Reading a Response Regulator Surface: Which Side Chains Does It Ask For?

How does a small protein hold a surface that is greasy in the middle and charged around the edges? Oily side chains must cover the greasy part without stranding polar groups, and charged ones must meet their opposites rather than their own kind. The target is a response regulator transcription factor from Ferruginibacter, shown here perhaps as a single domain. Response regulators are signalling proteins, typically switched by phosphorylation of an aspartate. The structures and the outcomes below are all computed; nothing here has been measured.

Target sequence: MAKILIVEDTEDILEMLDFIIQRHGHQSSVACCRAELLANLSIITPDLILMDVMLKNEDGRKLCKEVKETNPNIKVILLSASFEKLKTYRENKADDFIEKPFDINTLLAKINKHLS

Starting minibinder, 86 residues: MRRRLSKKGEIPSSIIYLLESVKKRIEKAGEKSEEKSKEVYEVLVELYKARDSSEKGVKVVEKYRDLFSEETAEILIELIKRYFGK

Folding the sequences together gives this model.
């Protein structure tokens, strides 16, 4: 049972991720941009963030670095369709990555790996 | 409230996303992947025809159940119940 924040700007994908997370017994919060991410962090401290690299006007890798600077214990998993953007995930301080499109069981396994 | 991102064909992008993930897993498996990828395409076509009825959509997922992991099938069914017609 964990608090998971989902950062994704495609509404249908965000709703799917939200549903998956809640179905598996976690609390979820959602953000579609940097402003909403920061607003969520001002009122909750999530255990884990699912962070899309490609947001409308923002780079989730830079947001990951920003989050980790002030919240080093929050786990961040980066999501991207581009492996090139994921293979340096440690340089962005992320704890893991998932290549899109992702298998649901892989998503859940990586979430559980980092919530222990 | 945000409007949903609409794509041509009226199938929610989340369902298309899951079918693409299934197709990519099949392609990585190698042998007979063209036949199984063809079945993924058939699911999309049948879901499009069934989009006016959640019951019909669920039956499509059940017809092709062996293409999906249990979790993927369950999520597809819930998305269909949420977004297809009654």
């Amino acid at each position: 049972m964990a608090k998971i924040l989902i950062v994704e700007d495609t509404e249908d994908i965000l709703e799917m991720l939200d549903f998956i997370i809640q179905r598996h017994g976690h609390q979820s919060s959602v953000a579609c941009c940097r402003a909403e991410l920061l607003a969520n962090l001002s009122i909750i401290t999530p255990d884990l963030i699912l962070m899309d690299v490609m947001l409308k006007n923002e780079d989730g890798r830079k947001l990951c670095k920003e989050v980790k600077e002030t919240n080093p214990n929050i786990k961040v998993i980066l999501l991207s369709a581009s492996f090139e953007k994921l293979k340096t995930y440690r340089e962005n301080k992320a704890d893991d990555f998932i290549e899109k499109p992702f298998d649901i069981n892989t998503l859940l396994a990586k979430i559980n790996k980092h919530l222990s | 409230m945000r409007r949903r991102l609409s794509k041509k064909g009226e199938i929610p992008s989340s369902i298309i996303y899951l079918l693409e993930s299934v197709k990519k897993r099949i392609e990585k498996a190698g042998e007979k992947s063209e036949e199984k990828s063809k079945e993924v395409y058939e699911v999309l076509v049948e879901l499009y025809k069934a989009r006016d009825s959640s019951e019909k959509g669920v039956k499509v997922v059940e017809k092709y159940r062996d293409l999906f992991s249990e979790e993927t099938a369950e999520i597809l069914i819930e998305l269909i119940k949420r977004y297809f017609g009654k």

On the target, the acidic residues are E11, D12, E15, E99 and D103, the basic ones R23, H24 and K100. Between them lie M16, F19, I20, P101, F102 and I104. The binder faces this site with helix 1 and helix 4, helped by its N-terminal loop. The starting design is the first baseline, and each step is compared with the baseline of the moment.

Problem: On helix 1, the binder's S21 rests against target P101. On helix 4, T72 makes only marginal contact with D103 and I104. What do S21->V and T72->Y do together, one adding an oily branch and the other a large ring with a hydroxyl?

Solution: Predicted binding is unchanged, and the baseline stays. Y72 now hydrogen-bonds to D103 and to the backbone of I104, while V21 moves its contact to F102. Elsewhere S13 loses its side-chain hydrogen bond to D12 and L18 loses I104, so gains and losses may offset each other.

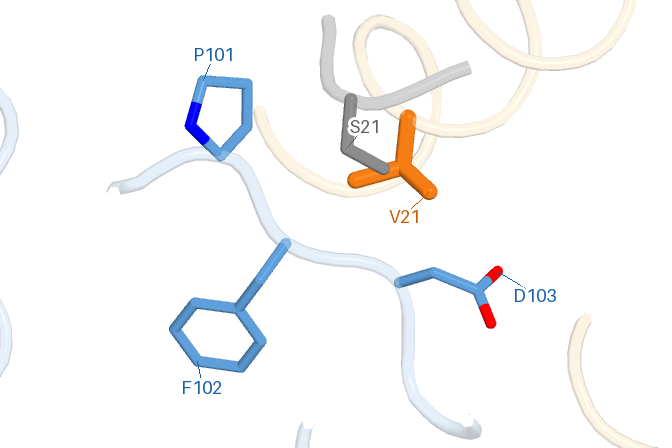
S21->V near target residues P101, F102 and D103, with the old side chain in gray, the new one in orange and the target in blue. Dashes in these pictures mark polar contacts in a single prediction; only those that persist from model to model count as bonds in the text.

Problem: Two binder residues attend to target D12. R4, in the loop, forms a salt bridge with it, and S14, on helix 1, packs against it and M16. What if both become leucine, through R4->L and S14->L?

Solution: The pair underperforms the baseline in silico and is not kept. The model finds no reliable placement for either leucine, so new contacts cannot be read. A likely reason is that leucine offers nothing to an acidic residue such as D12, though the two substitutions are not separated.

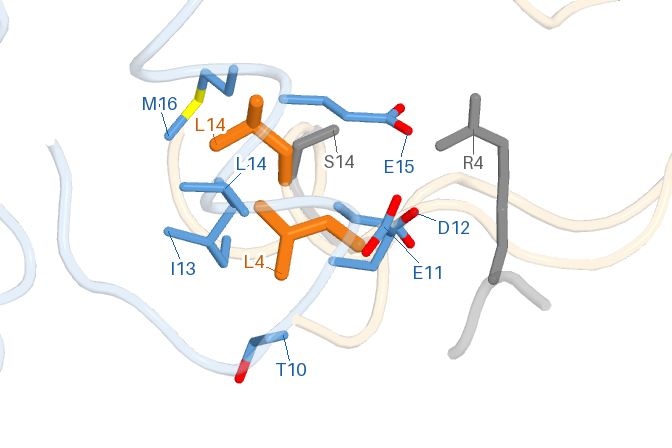
R4->L and S14->L, laid onto the earlier pose, near target residues T10, E11, D12, I13, L14, E15 and M16.

Problem: E74 on helix 4 packs against target R23 and forms a salt bridge with it, while R2 in the loop touches C32. Can E74->H keep hold of R23 when R2->K is made alongside?

Solution: There is no predicted difference, and the baseline stands. H74 still packs on R23 and replaces the salt bridge with a hydrogen bond, while K2 has no lasting contact. The binder's R82 also picks up a salt bridge with E15. Histidine can still offer R23 a polar partner, which may be why little changes.

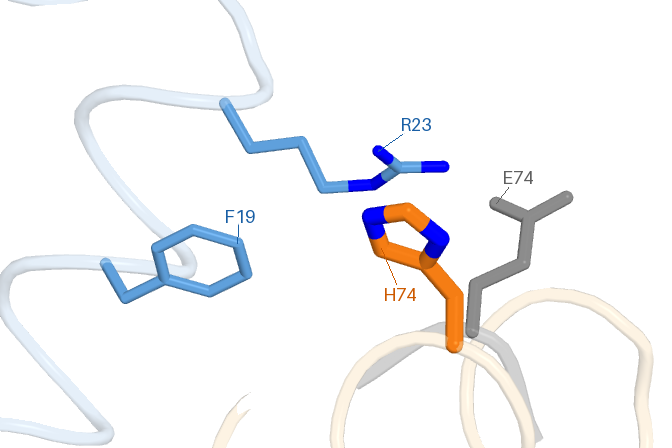
E74->H near target residues F19 and R23.

Problem: Y17 on helix 1 lies against I13, M16, K100, P101 and F102 of the target, and its hydroxyl has no hydrogen bond in the model. R25, further along the helix, has no steady contact. What follows from Y17->F with R25->Q?

Solution: This variant far outperforms the baseline in silico, and both substitutions are carried forward. F17 keeps all five contacts, Q25 now packs on D103, and K24 hydrogen-bonds to the backbone of P101. Perhaps the ring suits this greasy patch better without a hydroxyl to satisfy, but the share owed to each substitution is unknown.

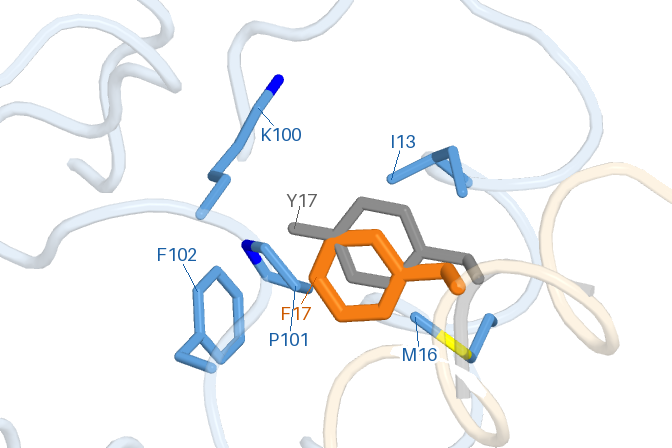
Y17->F near target residues I13, M16, K100, P101 and F102.

Problem: In the new baseline, E20 on helix 1 packs on P101 and Q25 on D103. What happens if E20->P puts a proline within the helix while Q25->R restores the original arginine?

Solution: The pair is predicted to destabilize the complex severely, and it is dropped. Neither new side chain is placed with confidence. Proline fits poorly inside a helix, which is a plausible cause, although the arginine changes at the same time.

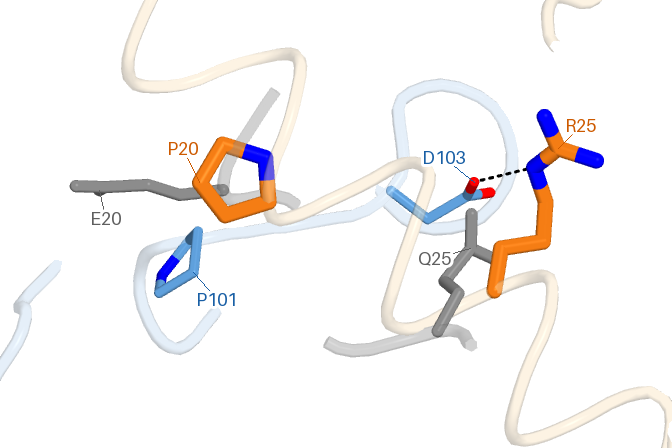
E20->P and Q25->R near target residues P101 and D103.

Problem: I75 on helix 4 sits among F19, I20 and I104, an entirely oily setting. Does I75->V, which trims one carbon and keeps the branched shape, matter here?

Solution: Predicted binding is improved, and V75 joins the baseline. It touches the same three residues, and the only listed change is that R3 no longer packs on E15. The contacts therefore don't explain the gain; a slightly easier fit for the smaller side chain is one possibility.

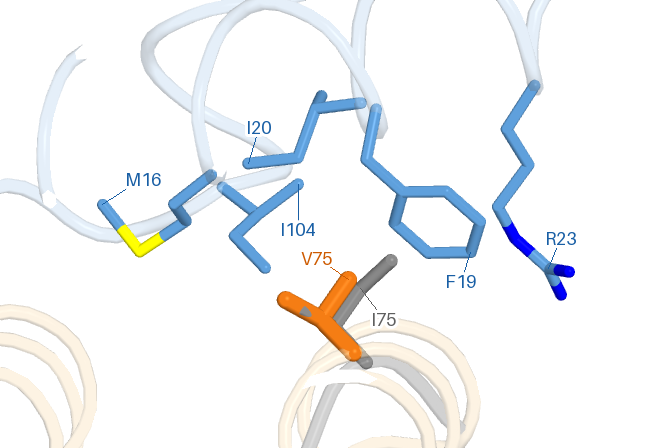
I75->V near target residues M16, F19, I20, R23 and I104.

Problem: S14 packs on D12 and M16, and F17 covers I13, M16, K100, P101 and F102. What becomes of helix 1 when S14->D adds a negative charge and F17->L exchanges the ring for a smaller oily group?

Solution: In silico the double variant falls far below the baseline, which stays as it was. Neither D14 nor L17 has a trustworthy position in the model. An aspartate beside D12 sets like charge against like, a probable part of the trouble, but the loss of the ring could matter as much.

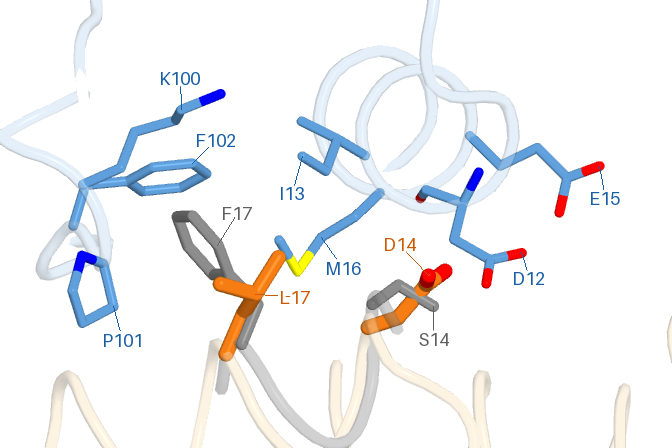
S14->D and F17->L near target residues D12, I13, E15, M16, K100, P101 and F102.

Problem: On helix 4, E71 now packs against H24 and E78 against F19. Are their charges needed, or can E71->Q and E78->L do the same work?

Solution: Predicted binding is reduced, and the glutamates stay. Q71 moves its packing to I104, L78 remains on F19, and E74 loses its contact with R23. Taking negative charge away from a region holding R23 and H24 may be the cost, though which substitution matters more is open.

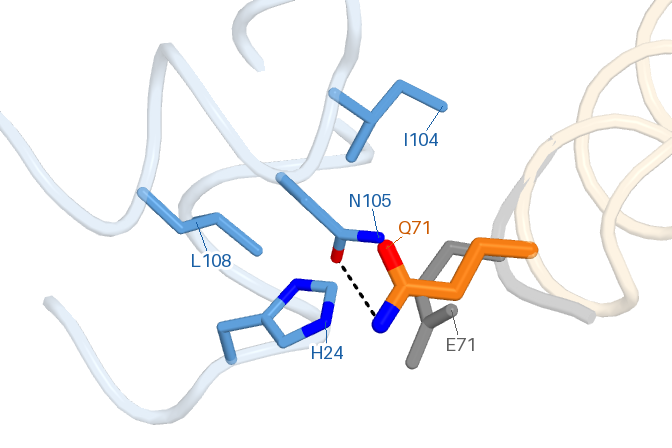
E71->Q near target residues H24, I104, N105 and L108.

Problem: S13, at the start of helix 1, makes two hydrogen bonds to D12, one from its backbone and one from its side chain. I11, in the loop before it, has no steady contact. What do S13->K and I11->L bring?

Solution: The pair is predicted to stabilize the complex, and both substitutions enter the baseline. K13 keeps the backbone hydrogen bond and packs on T10 and D12, while L11 still touches nothing steadily. A positive charge near D12 is a sensible reason, with the caveat that the two were not tested apart.

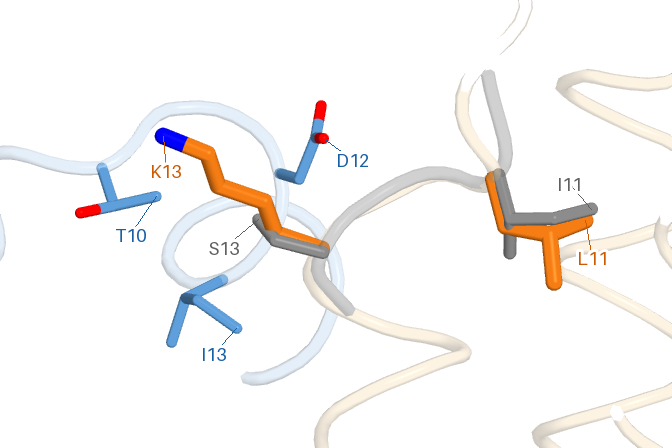
S13->K and I11->L near target residues T10, D12 and I13.

Problem: K13 packs on T10 and D12 and hydrogen-bonds to D12 through its backbone. With K13->P as the only substitution, what does the site make of a rigid, uncharged residue here?

Solution: K13->P underperforms in silico, so the lysine remains. P13 still packs on D12, and S14 and Y83 even gain hydrogen bonds to D12, but K24 loses P101 and R82 loses F19. The missing positive charge beside D12 probably counts against the proline.

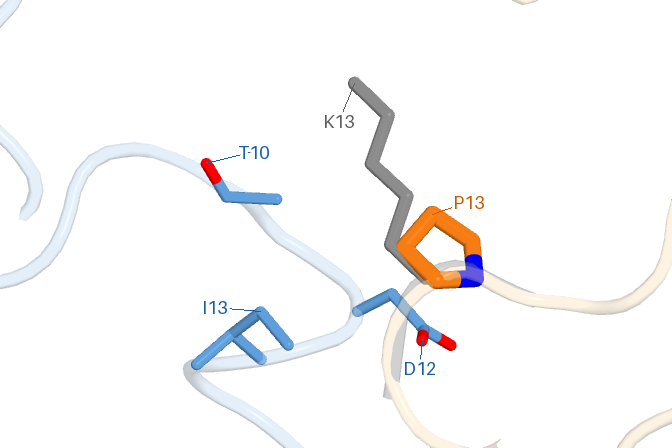
K13->P near target residues T10, D12 and I13.

Problem: K23 is on helix 1 but has no steady contact with the target. Does K23->L, which swaps charge for oil, register at all?

Solution: Predicted binding holds level, and the baseline is kept. L23 touches the target no more than K23 did, and R3 gains a salt bridge with D12. A residue this far from the target would be expected to have little direct say.

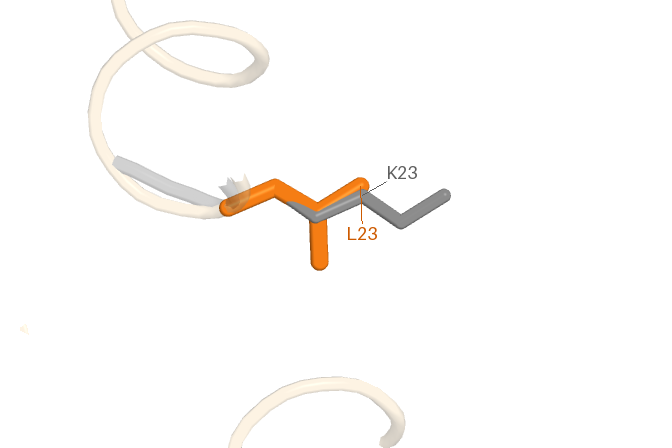
K23->L on helix 1, with no target residue close enough to be drawn.

Problem: L79 on helix 4 packs on M16. Would a broad aromatic ring, brought by L79->F, use this part of the surface better?

Solution: The two rank about the same, so L79 stays. F79 reaches E15 and F19 as well as M16, and E74 regains a salt bridge with R23, while R82 lets go of F19. The larger ring spreads further, but its added contacts may be offset by that loss.

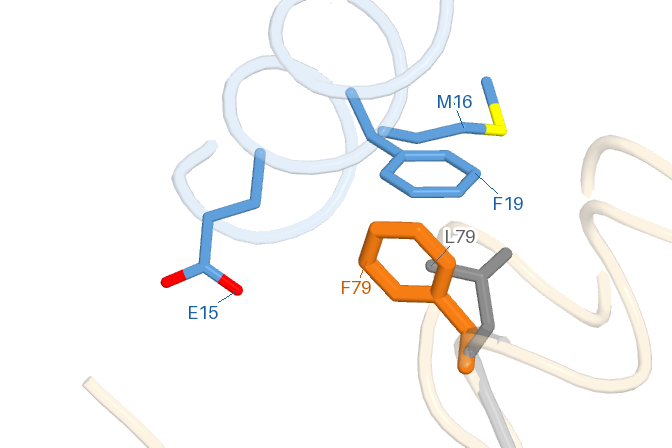
L79->F near target residues E15, M16 and F19.

Problem: Neither R2 in the loop nor E27 on helix 1 has a steady contact in the current baseline. What do R2->K, which keeps its charge, and E27->K, which reverses it, change?

Solution: Nothing measurable by prediction, and neither is adopted. K2 now packs on E15, a natural neighbour for a positive charge, and E74 forms a salt bridge with R23, but K27 stays clear of the target. The new contacts are perhaps too peripheral to count.

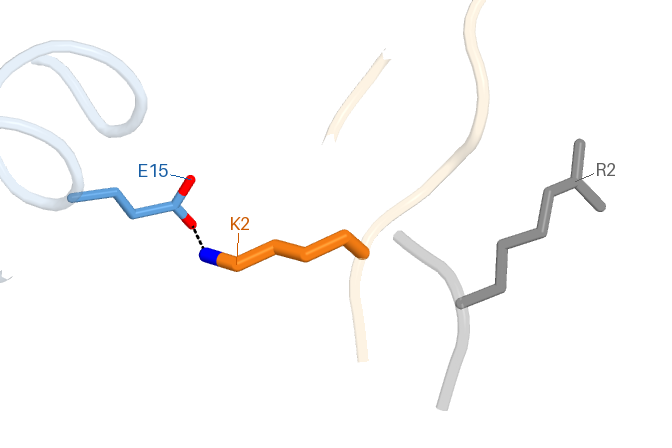
R2->K near target residue E15, with the old binder laid onto the new pose.

Problem: E20 packs on P101, and S69, in a loop, only grazes N105. What is the effect of removing a charge with E20->Q while adding one with S69->D?

Solution: The variant is predicted to destabilize the complex, and the baseline stands. Q20 still packs on P101. D69 hydrogen-bonds to N105 but lies close to D103, and S21 gains a hydrogen bond to the backbone of D103. Repulsion between D69 and D103 is one candidate reason; the lost charge at position 20 is another suspect.

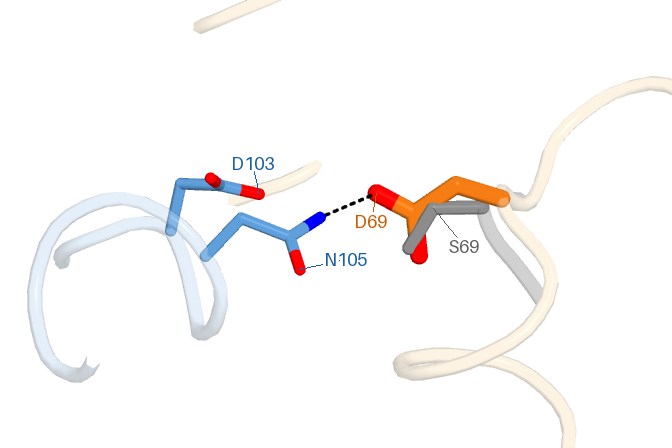
S69->D near target residues D103 and N105.

Problem: S69->D returns, now beside R82->G, which removes a side chain that packs on F19 from helix 4. How does D69 fare in this company?

Solution: This time predicted binding is unchanged, and the baseline is kept. D69 has the same hydrogen bond to N105 and the same acidic neighbour, G82 touches nothing, and E74 forms a salt bridge with R23. Any repulsion at D103 may thus be modest or offset, which shifts some suspicion to E20->Q without proving it.

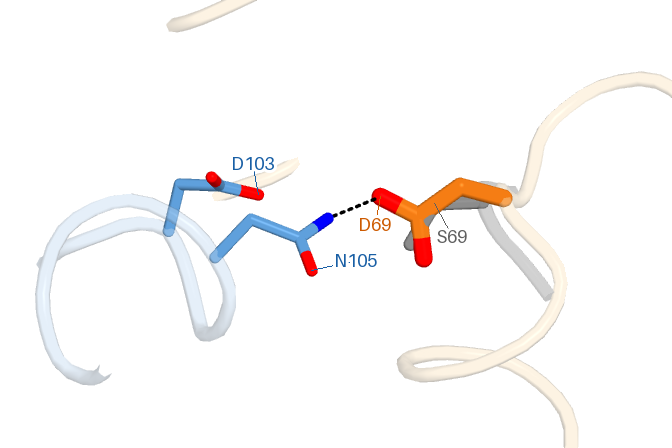
S69->D near target residues D103 and N105.

Problem: E20 still packs on P101, with K100 next along the target chain. What if E20->R, made alone, reverses the charge?

Solution: Predicted binding is reduced, and E20 stays. R20 also packs on P101, S21 hydrogen-bonds to the backbone of D103, and E74 pairs with R23, yet K24 loses P101 and R82 loses F19. A positive charge is probably less welcome than a negative one near K100.

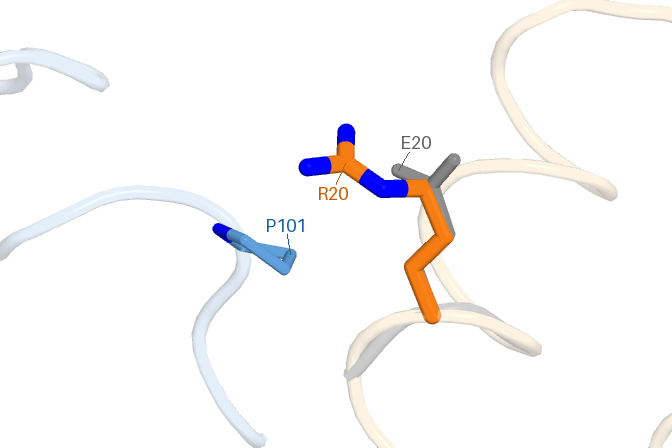
E20->R near target residue P101.

The best design overall is therefore the baseline that carries Y17->F, R25->Q, I75->V, I11->L and S13->K, and it is predicted to bind far better than the starting design.

Final design: MRRRLSKKGELPKSIIFLLESVKKQIEKAGEKSEEKSKEVYEVLVELYKARDSSEKGVKVVEKYRDLFSEETAEVLIELIKRYFGK

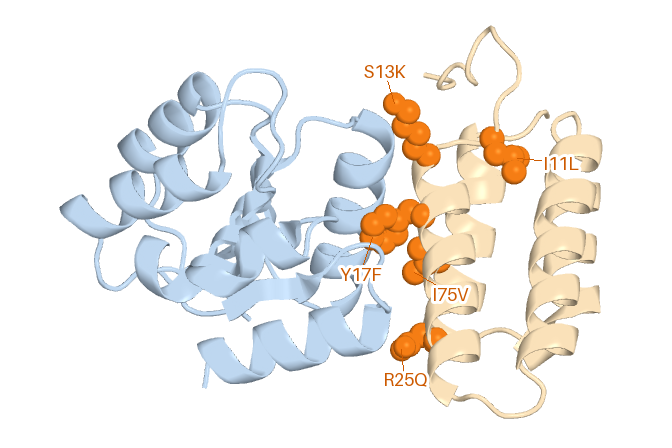
The final complex, with the target in pale blue, the binder in pale orange and the side chains that differ from the start as orange spheres.

What does this target want from a binder? The predictions favor an aromatic, hydroxyl-free residue at position 17, lying over I13, M16, K100, P101 and F102. Phenylalanine did better than tyrosine and leucine there, though always with a second substitution. At position 75, facing F19, I20 and I104, they favor a compact branched side chain, and valine earned its place alone. Position 79 wants something oily over M16, with leucine and phenylalanine about equal.

Around this core, charge should answer charge. Near D12, lysine at position 13 is favored; proline there cost predicted binding by itself. Position 14 is best left as a small serine, since leucine and aspartate both came with losses, if only in pairs. Glutamate suits position 20, where arginine alone did worse and proline and glutamine did worse in company. On helix 4, E71 and E74 face R23 and H24, and an acidic or at least polar partner seems wise, although histidine at 74 was tolerated. In the final model K24 also pairs with E99.

What should be avoided? Proline within helix 1, new negative charge beside D12, and the loss of negative charge near R23, H24 or K100. Positions without steady contact, such as 23, offer little to gain.